Interviewer: The target is flavodoxin from Paraferrimonas: MNRVTLVYGTVYGSAESVAESLEAYFIEQGLTTSLIEEATIDDITQLSPQEDLLIVITSTTGQGDLPETIYPLHQQLSEQFPLLNGLPFKVVALGDSSYTDSYCGAGQKMQTLLEELQGKPLSSMLAIDSLETMEPEQDALAWAQSFIEQRHDASVA

The starting nanobody is: QVQLVESGGGLVQPGGSLRLSCAASGFTLSKLGNYWVRQAPGKGPEWLSHMGTYNGYIKYTDSVKGRFTISRDNAKNTLYLQMNSLKPDDTAVYYCVAIEHRRPSEVYWGQGTQVTVSS

Computed backbone of the complex, before any changes:
Amino acid sequence: MNRVTLVYGTVYGSAESVAESLEAYFIEQGLTTSLIEEATIDDITQLSPQEDLLIVITSTTGQGDLPETIYPLHQQLSEQFPLLNGLPFKVVALGDSSYTDSYCGAGQKMQTLLEELQGKPLSSMLAIDSLETMEPEQDALAWAQSFIEQRHDASVA
Amino acid sequence: QVQLVESGGGLVQPGGSLRLSCAASGFTLSKLGNYWVRQAPGKGPEWLSHMGTYNGYIKYTDSVKGRFTISRDNAKNTLYLQMNSLKPDDTAVYYCVAIEHRRPSEVYWGQGTQVTVSS
């Protein structure tokens, strides 16, 4: 895997800030990185399972709803249902756990859809709770650092 | 022609202050991710501060929180780093970095400005 594609859904800019922090991190690690604003289905279906990693960063709005900046992508993927052939992916969800059953609902919708499309999750969804941190970038970067370390250990073996 | 030009580096005593400037041309800084990065002798680059596309989302690495402040003057298309309470460990070349969200993303680096903190 040599390329990282970041897509995000945001209402107030927090998910965009997380995506930009990850963009800078992966560039520094020597990976070809793209950050796509208002991604479309073609941005996903062009990705190669052998070379690409998809990372989805999204906040949640309303009753567990996707932000307007990513809702069209979810709709296009749901309607056209392109099979992703094991495309590696990670979902990073921003939420507020005081909102009971809707906590990180947008991230969960993306996670479920990508699994239904035969994407290969790197791990379970990362849920970042605004009640526990004011710095979601740190949690996202901690995951990314762990992922890079595991990738390095596997290549040495 | 895209260009980032840093200025304001120099020699300063421990506890002192410096303000770095980064004048951008060929693009609008407020539409890109903006960063300050430093590299000390014999070390890898350290990404110190991030000002995202939204001005309200500013982040710092722990080593500079409370001492350094990133800011931007959009009318002058210039990024700043105010550095207070400087320590010898802050000695490094400081770079202004902007990342344009293309496919793939493009990274623009300034040439760097030397900051030396010494008695």

Designer: All structures and outcomes here come from computational predictions of the interface, not from measurements.

Interviewer: Numbering each chain sequentially, what does Lys59Arg in the binder's CDR2 do?

Designer: Predicted affinity falls sharply. Lys59 forms a salt bridge with target Glu137 and hydrogen-bonds to the backbone of target Met134. Arginine keeps the charge, but the variant cannot be placed reliably, so the cause is unclear.

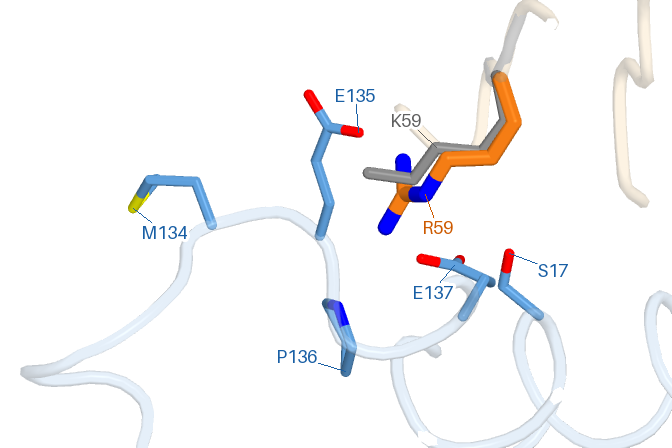
Lys59Arg is overlaid on the parent's pose near target Met134 and Glu137, with the old side chain gray, the new orange and target residues blue. In every panel, a dashed line is a polar contact in that particular model; only those that persist from model to model count as bonds in the text.

Interviewer: What about Tyr57Ile, in the same loop?

Designer: The modelled interaction gets stronger, and this becomes the parent sequence. Isoleucine still rests against target Gly13 and Ser17 while giving up Ser14. Binder Tyr54 gains a backbone hydrogen bond to target Glu16, so the smaller side chain may let the loop settle better.

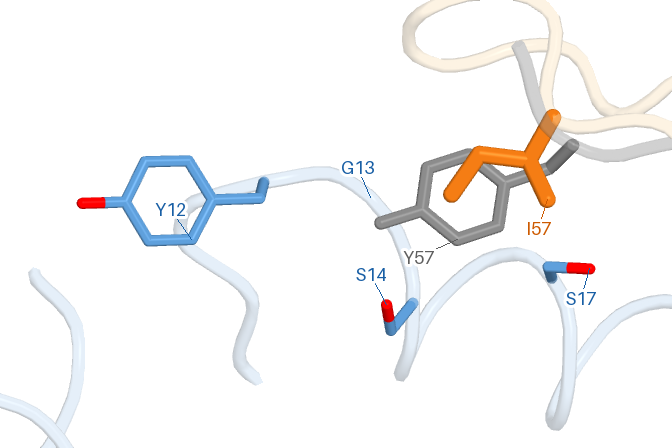
Tyr57Ile is shown beside target Gly13, Ser14 and Ser17.

Interviewer: And His50Tyr, at the start of CDR2?

Designer: That is predicted to bind far more weakly. Both side chains hydrogen-bond to target Glu20, but tyrosine loses the contact with target Ser17. The larger ring may fit poorly against this helix, though the contacts hardly explain so large a drop.

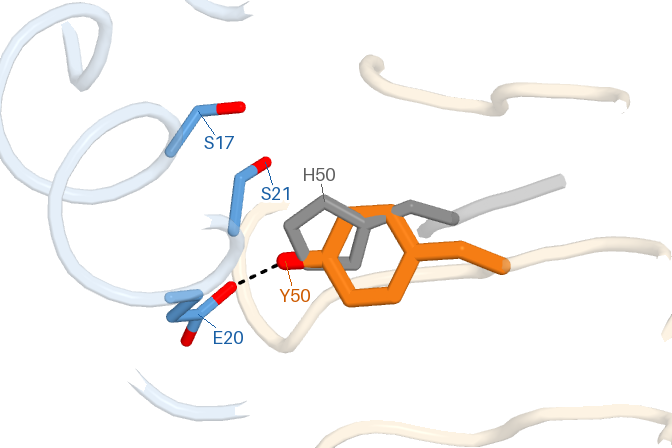
His50Tyr appears with target Ser17, Glu20 and Ser21.

Interviewer: How does Tyr54Ser in CDR2 fare?

Designer: It is predicted to be tolerated, without benefit, so tyrosine stays. Serine gives up the ring's packing on target Thr10, Tyr12 and Gly13 but still hydrogen-bonds to Glu16, suggesting that this packing matters little.

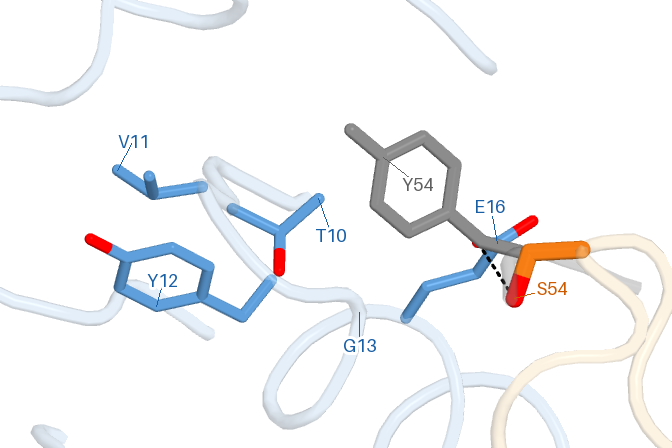
Tyr54Ser is drawn with target Thr10, Tyr12, Gly13 and Glu16.

Interviewer: What happens next door, with Asn55Ser?

Designer: Computed binding goes up, and the change joins the parent sequence. Asparagine hydrogen-bonds to the backbone of target Tyr12. Serine instead lies against target Gly13 and bonds through its own backbone to Glu16, while binder Tyr54 trades target Thr10 and Tyr12 for Glu37. A shorter side chain may seat the loop better around Glu16.

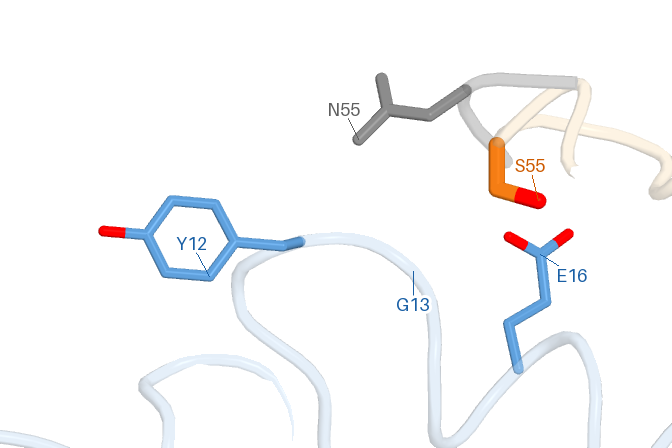
Asn55Ser is shown near target Tyr12, Gly13 and Glu16.

Interviewer: What comes of Tyr35Phe in CDR1?

Designer: Predicted affinity holds about level, and the change is not kept. Removing the hydroxyl costs a hydrogen bond to the backbone of target Glu20, but the ring still covers target Ala24. That bond seems dispensable.

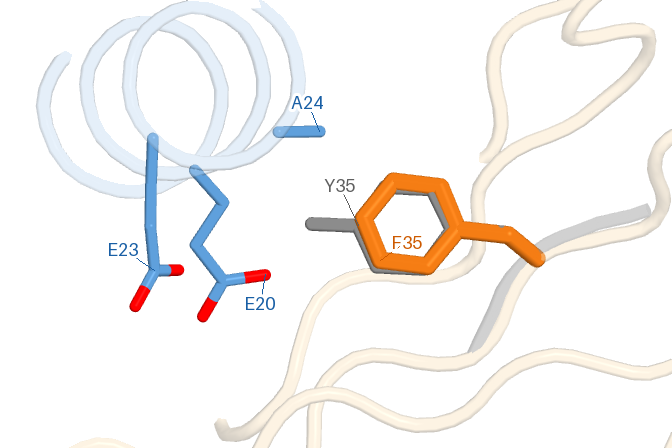
Tyr35Phe appears beside target Glu20, Glu23 and Ala24.

Interviewer: And Pro104His in CDR3?

Designer: This step is predicted to be very damaging. Histidine touches target Thr32 as proline does, but binder Arg103 loses its salt bridge to target Asp43 and its contact with Ile36. Proline's rigid ring may hold the loop in a shape that positions its neighbor.

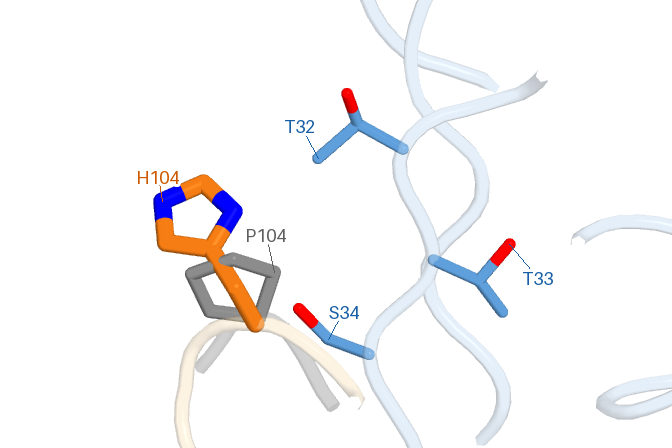
Pro104His is drawn with target Thr32, Thr33 and Ser34.

Interviewer: What does Ile57Tyr do, restoring the original CDR2 residue?

Designer: Computed binding goes down steeply, so isoleucine stays. Where isoleucine meets target Gly13 and Ser17, tyrosine now lands on another patch, around target Leu66, Pro67, Glu68 and Tyr71. This variant differs from the starting nanobody only by Ser55, so the effects of positions 55 and 57 appear to depend on each other.

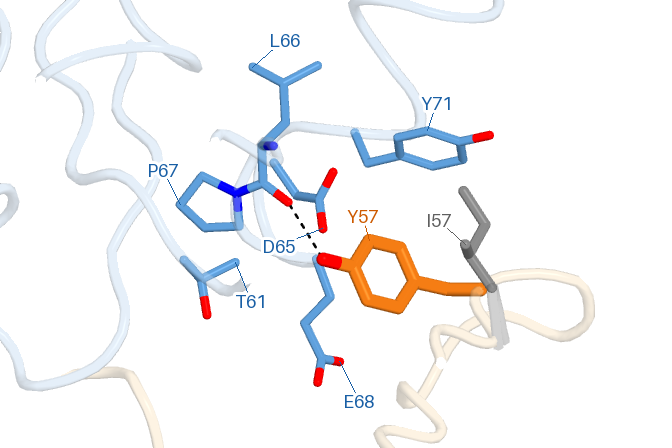
Ile57Tyr is shown near target Leu66, Pro67, Glu68 and Tyr71, with the parent overlaid on the variant's pose.

Interviewer: Back in CDR3, how about Pro104Thr?

Designer: The modelled interaction gets weaker. Threonine only grazes the target strand from Thr32 to Ser34. Binder Arg103 gains a backbone hydrogen bond to target Ser34 but again loses Ile36, which fits the idea that proline shapes this loop.

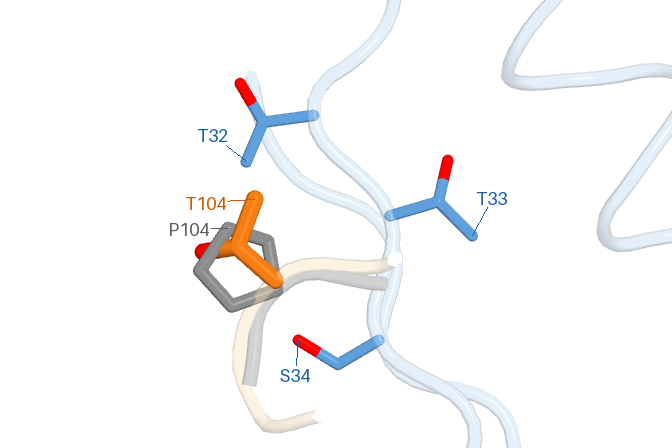
Pro104Thr appears alongside target Thr32, Thr33 and Ser34.

Interviewer: What is the effect of Gly52Val in CDR2?

Designer: The variant is predicted to bind more tightly and becomes the parent sequence. Glycine scarcely reaches target Glu16 and Glu20, whereas valine nestles against Glu16 and Ser17. It probably fills a gap beside the helix, outweighing the lost contact between binder Ser55 and target Gly13.

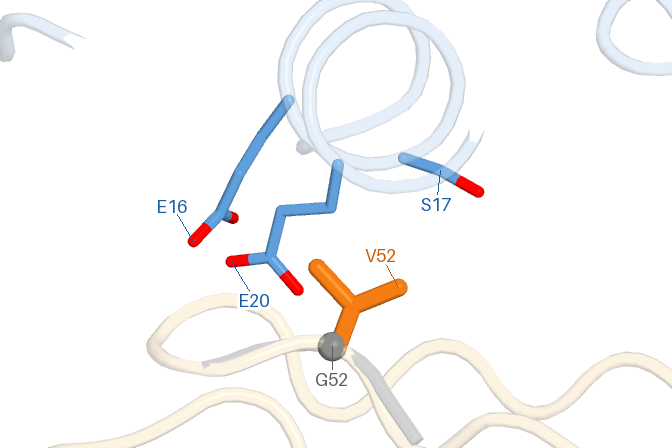
Gly52Val is shown with target Glu16, Ser17 and Glu20.

Interviewer: And Ser105Asp in CDR3?

Designer: Predicted affinity falls a long way. Serine hydrogen-bonds to target Glu23 and the backbone of Thr33, while aspartate finds no lasting contact. Its negative charge is probably repelled by Glu23. The loop also shifts, with binder Arg102 replacing Arg103 against target Ile36 and Asp43.

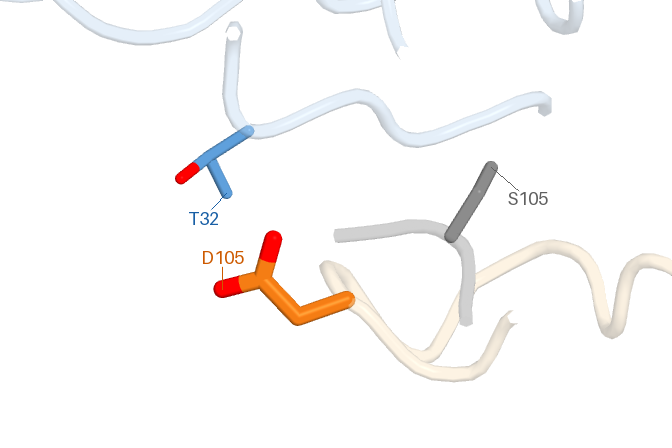
Ser105Asp is drawn near target Thr32, with the parent overlaid on the variant's pose.

Interviewer: What does Gly33Asp in CDR1 do?

Designer: It is predicted to be severely damaging. Glycine lies just within reach of target Glu20, and aspartate could bring two negative charges together. That remains a guess, because the variant has no dependable modelled placement.

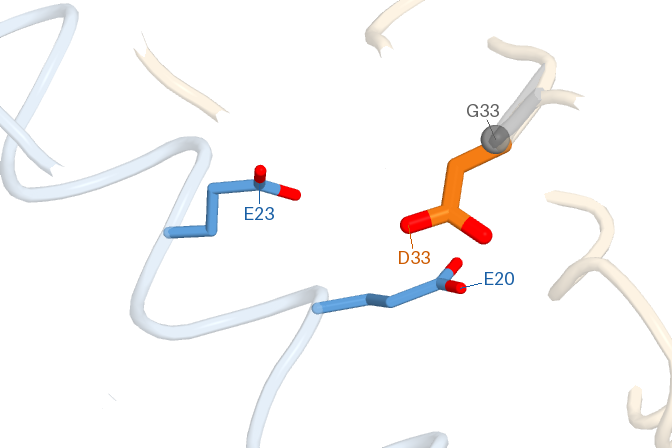
Gly33Asp is overlaid on the parent's pose near target Glu20 and Glu23.

Interviewer: And Gly33Ala at that position?

Designer: Computed binding is essentially unchanged, and glycine stays. Alanine likewise only brushes target Glu20. There seems to be room for a methyl group, which points to aspartate's charge or size as the problem, rather than a need for glycine.

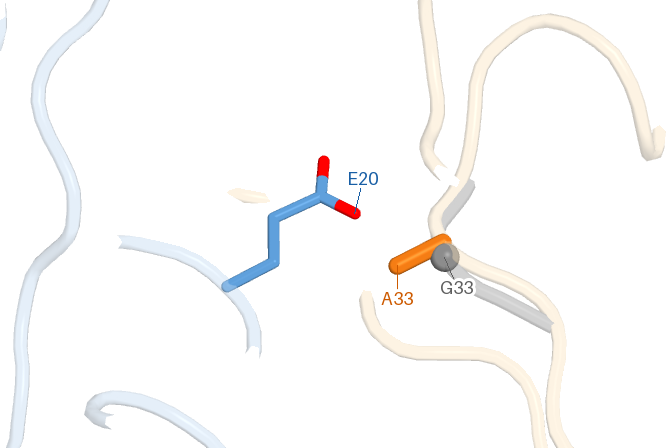
Gly33Ala appears next to target Glu20.

Interviewer: Returning to CDR2, what about Tyr54Arg?

Designer: The modelled interaction is about as strong as before, so the parent sequence stands. Arginine keeps the backbone hydrogen bond to target Glu16 and the packing against Glu16 and Glu37. It adds a salt bridge to Glu37, whose benefit may be offset by the cost of shedding water.

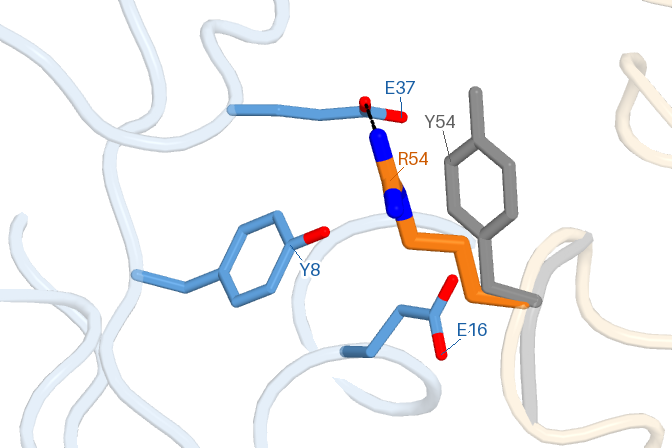
Tyr54Arg is shown with target Tyr8, Glu16 and Glu37.

Interviewer: And the opposite charge, Tyr54Glu?

Designer: Predicted affinity again hardly moves, and tyrosine stays. Glutamate sits near the like charge of target Glu37 but retains the backbone bond to Glu16. With serine, arginine and glutamate all tolerated, this side chain appears to contribute little.

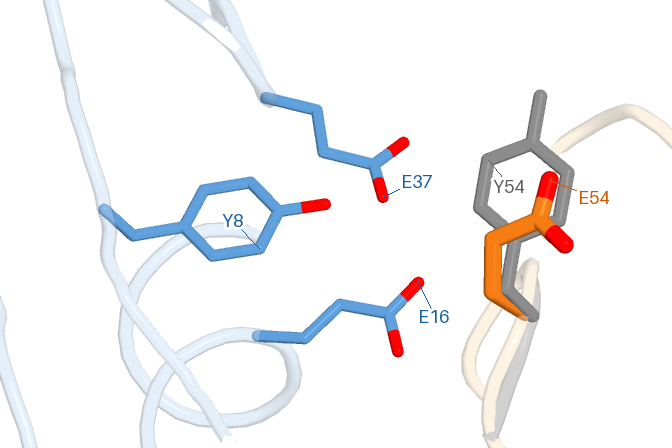
Tyr54Glu is drawn with target Tyr8, Glu16 and Glu37.

Interviewer: Which design comes out best overall?

Designer: The one carrying Gly52Val, Asn55Ser and Tyr57Ile, which is predicted to bind far more tightly than the starting nanobody, with a confidently modelled interface: QVQLVESGGGLVQPGGSLRLSCAASGFTLSKLGNYWVRQAPGKGPEWLSHMVTYSGIIKYTDSVKGRFTISRDNAKNTLYLQMNSLKPDDTAVYYCVAIEHRRPSEVYWGQGTQVTVSS

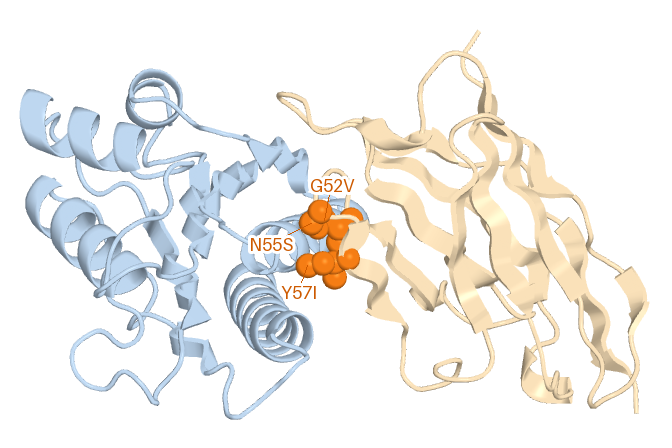
The whole complex shows the target in pale blue and the binder in pale orange, with binder Val52, Ser55 and Ile57 as orange spheres.

Interviewer: What does this target want from a binder?

Designer: The predictions favor hydrogen-bond donors along its acidic helix: the binder backbone at 54 and 55 for target Glu16, binder His50, Thr53 and His101 for Glu20, and binder His101 and Ser105 for Glu23. Around the edge, binder Lys59, Lys65 and Arg103 pair with target Glu137, Glu135 and Asp43, respectively. Binder Tyr35, Trp47, Ile99 and Val107 cover the nonpolar patch at target Ala24 and Ile27. Many of these roles rest on modelled contacts alone.

They also favor compact side chains in CDR2, with valine at 52, serine at 55 and isoleucine at 57, and proline at 104 in CDR3. Binder position 54 is permissive, 35 accepts phenylalanine and 33 accepts alanine. They argue against aspartate at 33 or 105, facing the helix's glutamates, against tyrosine at 50 or 57, and against even the conservative swap to arginine at 59.